# Tuning a nanobody against a Nif11 domain protein

The target was a Nif11 domain-containing protein from Hyphomicrobiales.

Target sequence: MTNADMDRLKTDASGNTGLSAVLAEAVEGFSSTEDAVRFLASRGFEVTASDLAAAASDTEAPAEAEESEDAEEDGYGALMRFVRQS

Starting nanobody, numbered sequentially along the chain: QVQLQESGGGLVQPGGSLRLSCAASGFIFEYHYMYWVRQAPEKGLEWVSTIIITKNKIYYKDSVKGRFTVSRDNAKNTLYLQMNSLKPEDAAQYYCATSKTFFGGYDYRGQGTQVTVSS

The two are predicted to dock like this:
């Protein structure tokens, strides 16, 4: 399953980027996956809730258990954690 | 009613500088977020910067970091975008925008101001 905007999102929101920082802060305010879709659209990423759910299923579930405290978790990681928990 | 008016656009050479202004009026306390966004011909809207007024935090798209700087003049209720080292890919209609929520779309947007970069 490919969506060019999902690929670009992962690239742009991983690591120490401006989008990563904004996304990590925004995730704290999301109430649903639709909030995430709307946020990403306003930032130029046309993705669906299904795209996000598929990406979150591909992410290893225990990653946050190993490195959650002093958070090297980037914005993409925070988004995937939110979507998995939704 | 919230009103936003951009100004300061123009024609510059590559490497040049411009300062855009966004005069805000009718601001309601619950609109804590401001943005600079831009749109080039035949392209979608592109995020440039987010300003969280209540936290005094400013974020930039990576491609403009180090070249663009946002500032505010509270006395004039005006947001600025200082653009240095301008490149042809920065040419666009620039808009300031505001919203009530950090994760939604833009509730209000001005008419925009044109930035053209050409040799």
């Amino acid at each position: 399953m490919t969506n060019a905007d999902m690929d670009r999102l992962k690239t742009d929101a991983s690591g120490n980027t401006g989008l990563s920082a904004v996304l990590a802060e925004a995730v704290e305010g999301f109430s649903s996956t639709e909030d995430a879709v709307r946020f990403l659209a306003s930032r130029g990423f046309e993705v669906t809730a299904s795209d996000l759910a598929a990406a979150a299923s591909d992410t290893e579930a225990p990653a946050e258990a190993e490195e959650s405290e002093d958070a090297e978790e980037d914005g993409y990681g925070a988004l995937m954690r939110f979507v998995r928990q939704s | 009613q919230v009103q936003l008016q951009e100004s300061g656009g123009g024609l510059v050479q590559p490497g040049g500088s411009l300062r855009l202004s966004c005069a805000a009026s009718g601001f309601i306390f619950e609109y804590h977020y401001m943005y600079w966004v831009r749109q080039a011909p035949e392209k979608g809207l592109e995020w440039v910067s987010t300003i969280i007024i209540t936290k005094n935090k400013i974020y930039y798209k990576d491609s403009v970091k180090g070249r663009f700087t946002v500032s505010r003049d509270n006395a004039k209720n005006t947001l600025y975008l200082q653009m240095n080292s301008l490149k042809p890919e920065d040419a666009a209609q620039y808009y300031c925008a505001t919203s009530k929520t950090f994760f939604g779309g833009y509730d209000y947007r001005g008419q925009g101001t044109q930035v053209t970069v050409s040799s």

Every structure and binding outcome described here came from computation, and none was measured in an experiment.

## CDR2: positions 52 and 57

Round 1 made the change I52Y in the nanobody's second binding loop, CDR2, and was predicted to weaken binding. A branched aliphatic side chain gave way to a larger ring with a hydroxyl group. Neither the starting design nor the variant could be placed reliably on the target, so no contact could explain the loss. The starting sequence remained the template, the best design so far and the base for the next change.

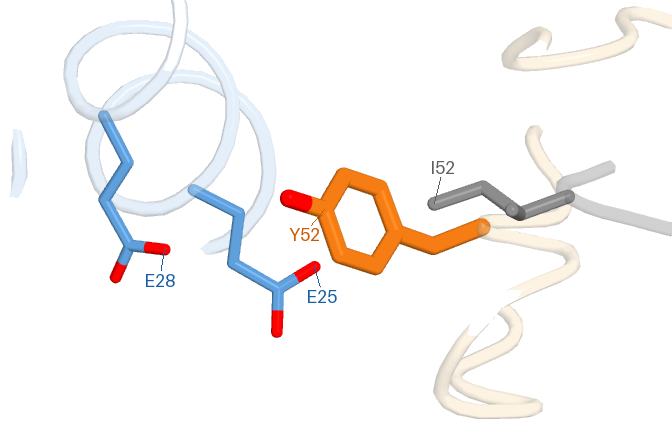
The I52Y change near target Glu25 and Glu28, with the old side chain in gray, the new one in orange and target residues in blue. In every panel, a dashed line is a polar contact in that particular model; a bond that most other predictions lack is treated as absent in the text.

In round 2, K57H made the modelled interaction weaker. This CDR2 position traded a long, positively charged side chain for a shorter, mostly neutral ring. Losing a positive charge may have mattered against a target rich in acidic residues, though the binding geometry was too uncertain to confirm it.

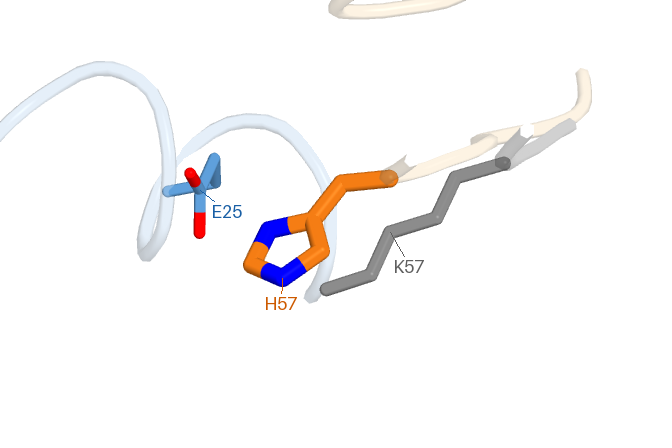
K57H on the nanobody, shown with target Glu25.

## CDR3: positions 103 and 105

Round 3 paired F103Y with G105R in the third binding loop, CDR3, and predicted binding weakened. One change added a hydroxyl to an aromatic ring, while the other replaced flexible glycine with bulky, charged arginine. With two changes at once and no dependable model of the complex, the loss could not be assigned to either.

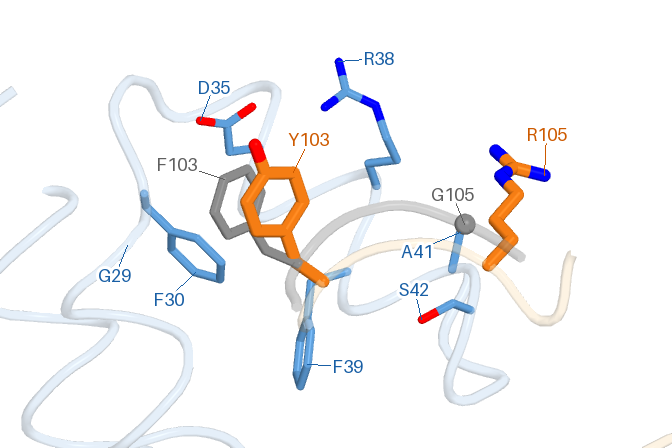
F103Y and G105R, with target residues including Gly29, Phe30, Arg38 and Ser42.

Round 4 tried F103R alone, and the modelled interaction got weaker. Arginine put a flexible, charged group where a hydrophobic ring had been. That suggested a preference for a ring at position 103, although the nanobody's placement was still unresolved.

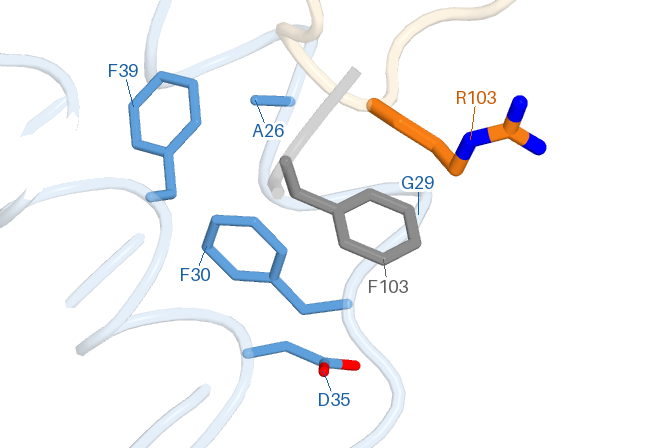
F103R beside target Ala26, Gly29, Phe30, Asp35 and Phe39.

## CDR2: positions 59 and 57

Y59N, in round 5, was predicted to weaken binding. Asparagine could still form hydrogen bonds, but it lacked tyrosine's broad ring. Lost packing surface was a plausible cause, though there were no trustworthy contacts to compare.

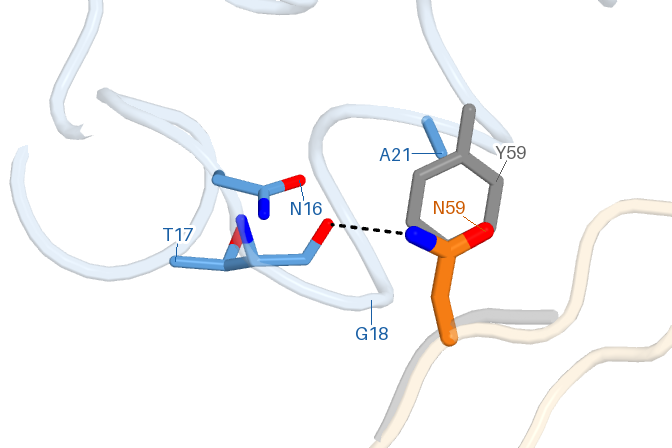
Y59N with target Asn16, Thr17, Gly18 and Ala21, the old binder laid onto the new pose.

Round 6 tested Y59W at the same position, and the computed interaction weakened. Tryptophan offered more aromatic surface than tyrosine, so surface area alone could not account for both rounds. The complex remained poorly defined, but the two results hinted that tyrosine's particular size and shape suited this spot.

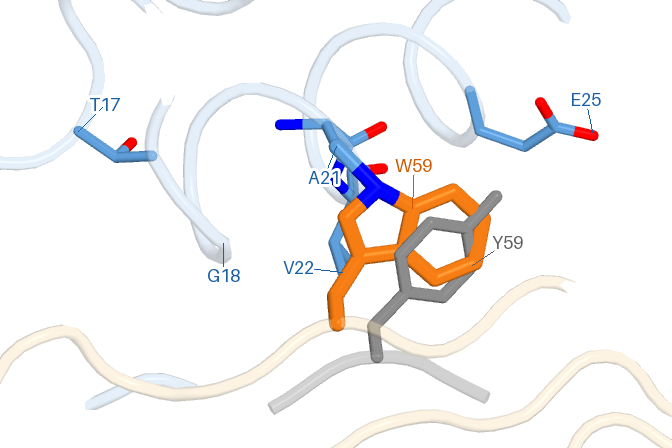
Y59W alongside target Thr17, Gly18, Ala21, Val22 and Glu25.

With K57R in round 7, predicted binding stayed about the same. Arginine preserved the positive charge that histidine had largely removed, which fitted the idea that charge mattered more than exact shape here. No clear binding mode emerged, and the template kept Lys57.

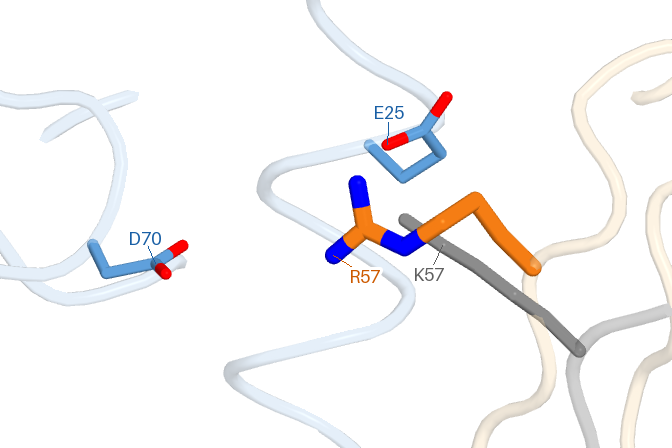
K57R, drawn with target Glu25 and Asp70.

## CDR3: positions 102 to 106

Round 8 introduced G104W, and the modelled interaction became weaker. Glycine allows tight turns that other residues make poorly, so tryptophan may have strained or crowded the loop. The models were too uncertain to show whether either happened.

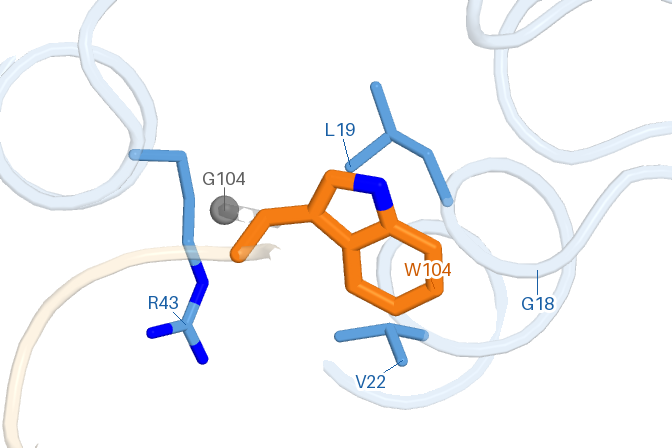
G104W with target Gly18, Leu19, Val22 and Arg43, the old binder superimposed on the new pose.

The change in round 9, F102Y, was predicted to weaken binding. It added only a hydroxyl at the tip of the ring. There was no reliable structure to consult, but the result suggested that position 102 tolerated extra polarity or length poorly.

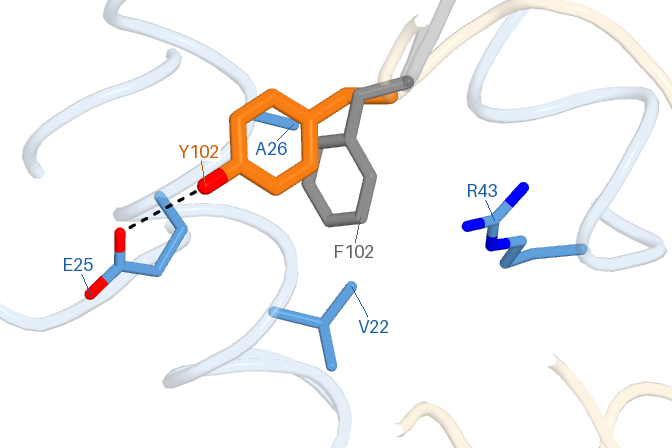
F102Y near target Val22, Glu25, Ala26 and Arg43.

Round 10 combined F102D and F103Q, giving a weaker computed interaction. Two neighboring hydrophobic rings became an acid and an amide, both of which are costly to pull out of water. The loop may have lost useful nonpolar surface, though its contacts were unknown and the two effects could not be separated.

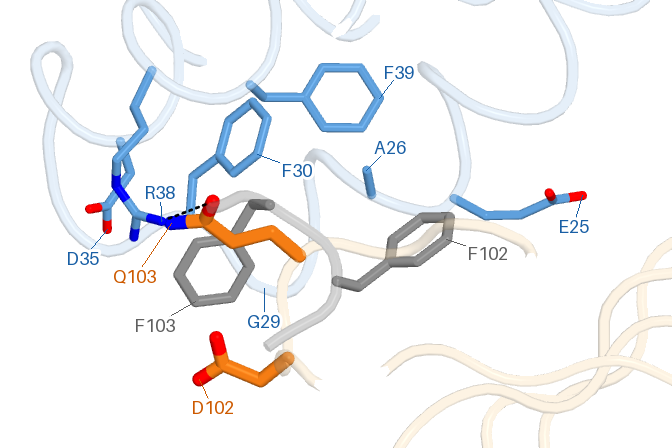
F102D and F103Q, with target residues including Glu25, Ala26, Gly29 and Phe30.

In round 11, F102K weakened predicted binding. The nanobody again had no well-defined position on the target. Since tyrosine and lysine had each done worse alone, and aspartate as part of a pair, the simplest reading was that position 102 favored a nonpolar side chain. The template was still the starting sequence.

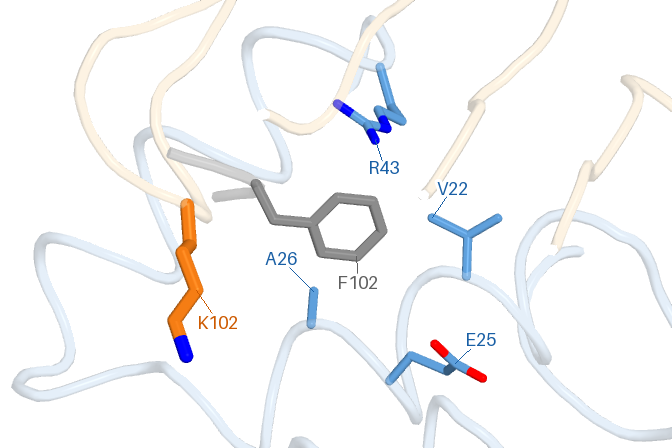
F102K beside target Val22, Glu25, Ala26 and Arg43.

Round 12 combined F103Y and Y106F, and the modelled interaction got much stronger. For the first time, the complex was predicted with confidence. The nanobody's Tyr103 rested against target Gly29 and Phe30, a reasonable home for a ring because glycine leaves the backbone accessible and phenylalanine offers a hydrophobic surface. The new Phe106 made no consistent contact with the target.

In effect, the loop kept both rings and moved a hydroxyl from one to the other. Tyr103 made the visible contact, but F103Y had also been part of the losing pair in round 3, and neither change was tested alone. The credit therefore went to the pair, and both changes entered the template.

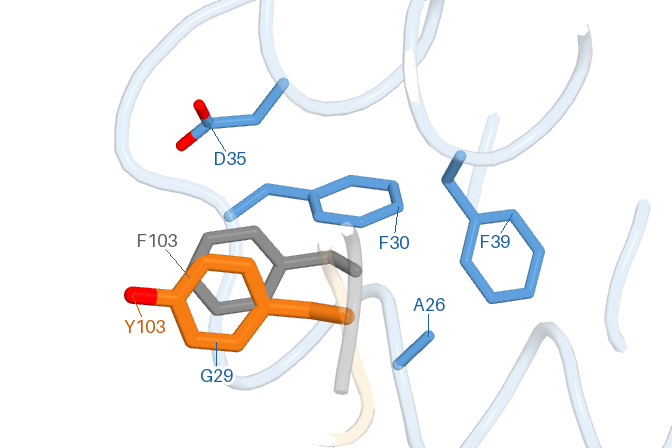
F103Y with target Ala26, Gly29, Phe30, Asp35 and Phe39.

G105P, in round 13, was predicted to strengthen binding. The nanobody's Gly105 had only grazed target Arg38, and Pro105 made similarly light contact with target Ser42 and Arg43. Other contacts shifted too: the nanobody's Phe106 now lay against target Arg43, while its Lys57 lost a salt bridge to target Glu25.

Proline restricts the backbone, so it may have helped by holding CDR3 in a shape that brought the neighboring ring onto the target. The gain despite a lost salt bridge also showed why a change has to be judged across the whole interface. Pro105 joined the template.

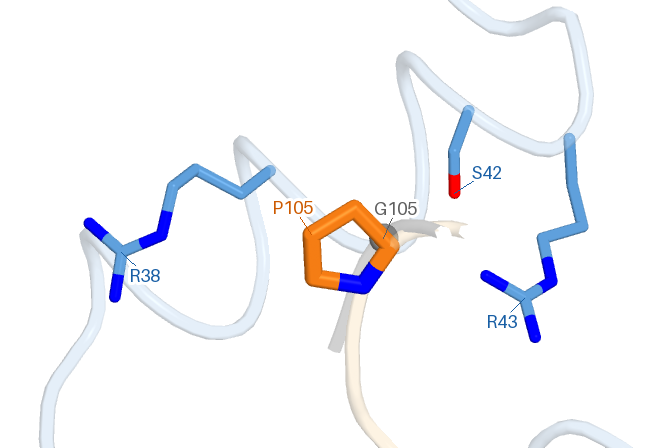
G105P near target Arg38, Ser42 and Arg43.

## The contacts around target Arg43

Round 14 made the change Y35F in CDR1, and predicted binding became far weaker. In the template, Tyr35 both hydrogen-bonded to target Arg43 and pressed against it. Phenylalanine kept the ring but lacked the hydroxyl, and the variant could no longer be placed with confidence. Because just one oxygen atom had been removed, the hydrogen bond looked like an important anchor. The template kept Tyr35.

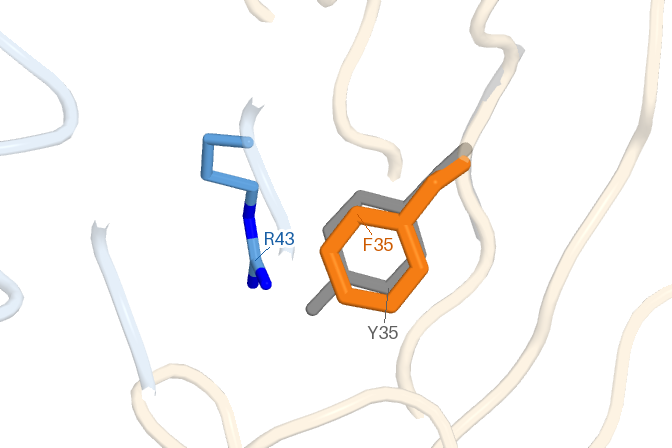
Y35F, shown with target Arg43.

Round 15 brought F102I and G104L together, and the modelled interaction weakened sharply. The template's Phe102 had covered Val22, Glu25 and Ala26 on a target helix, while its Gly104 made a backbone hydrogen bond to target Arg43. After the changes, no reliable binding mode remained.

Isoleucine is hydrophobic but may not have matched the reach of a flat ring, and leucine may have displaced the backbone at position 104. Both ideas agreed with the earlier losses at these positions, but this round could not tell them apart. Neither change was kept.

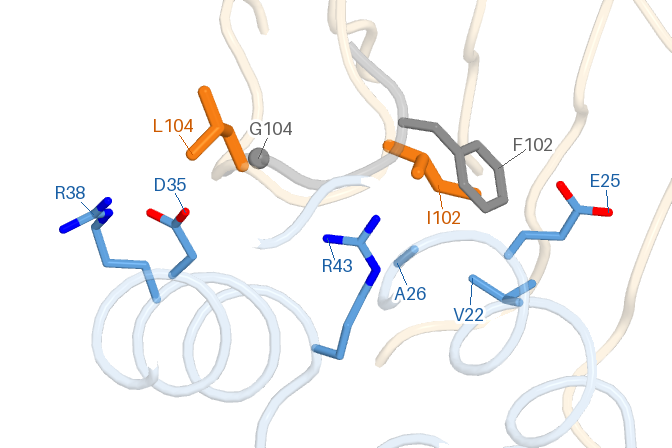
F102I and G104L, with target residues including Val22, Glu25, Ala26 and Arg43.

## CDR1: position 29

In round 16, F29S made the modelled interaction stronger. Neither the nanobody's original Phe29 nor its new Ser29 touched the target consistently, so the contacts did not explain the gain. Swapping a large hydrophobic ring for a small polar group may have altered how CDR1 sat beside the other loops. Ser29 was carried into the template.

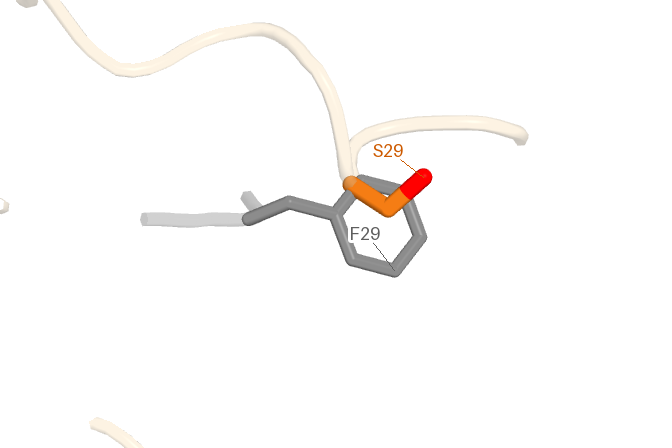
F29S on the nanobody, with no target residue close enough to be drawn.

## The whole interface

The best design overall carried F29S, F103Y, G105P and Y106F. It was predicted to bind far more strongly than the starting nanobody, with a confidently modelled interface.

Final nanobody: QVQLQESGGGLVQPGGSLRLSCAASGFISEYHYMYWVRQAPEKGLEWVSTIIITKNKIYYKDSVKGRFTVSRDNAKNTLYLQMNSLKPEDAAQYYCATSKTFYGPFDYRGQGTQVTVSS

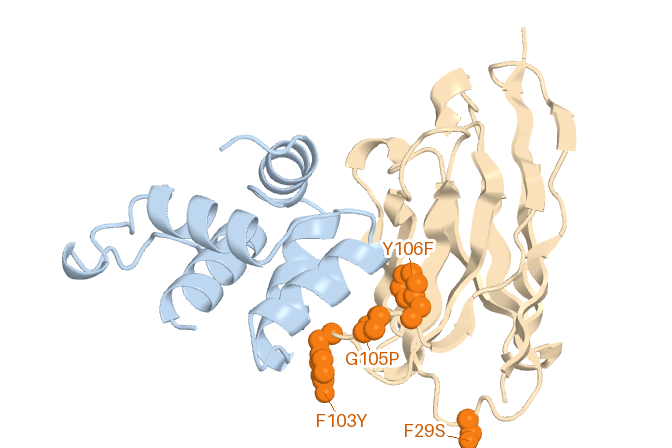
The whole final complex, with the target in pale blue, the binder in pale orange and the side chains that differ from the start as orange spheres.

The predictions favored a binder that surrounded target Arg43, whose long side chain and backbone offer both packing surface and hydrogen bonding. The nanobody's Tyr35 supplied a ring and a hydrogen bond, and its Phe102 and Gly104 added backbone hydrogen bonds. Its Phe106 leaned on target Ser42 and Arg43. Framework Trp47 also met Arg43, through packing and a bond between the two backbones, while covering target Gly18, Leu19 and Val22.

Aromatic side chains also lined the target's stretch from Ala21 to Phe30, where several small residues left room for rings. The nanobody's Tyr59 sat on target Ala21 and Val22, its Phe102 on Val22, Glu25 and Ala26, and its Tyr103 on Ala26, Gly29 and Phe30. Around them, binder Lys55 and Lys61 formed salt bridges with target Glu25 and Asp12, respectively, and binder Asp62 touched target Thr17 and hydrogen-bonded to the Gly18 backbone. Those three charged residues and Trp47 were never varied, so their roles rested on the model alone.

For this target, the predictions favored tyrosine at binder positions 35 and 59, phenylalanine at 102, and Tyr103 together with Phe106, in a loop shaped by Gly104 and Pro105. They also preferred serine to phenylalanine at 29 and, in the starting design, isoleucine to tyrosine at 52 and a positive charge at 57. The changes they argued against were removing the hydroxyl at 35, making 102 polar or charged, giving up the ring at 103, and putting a bulky side chain at 104.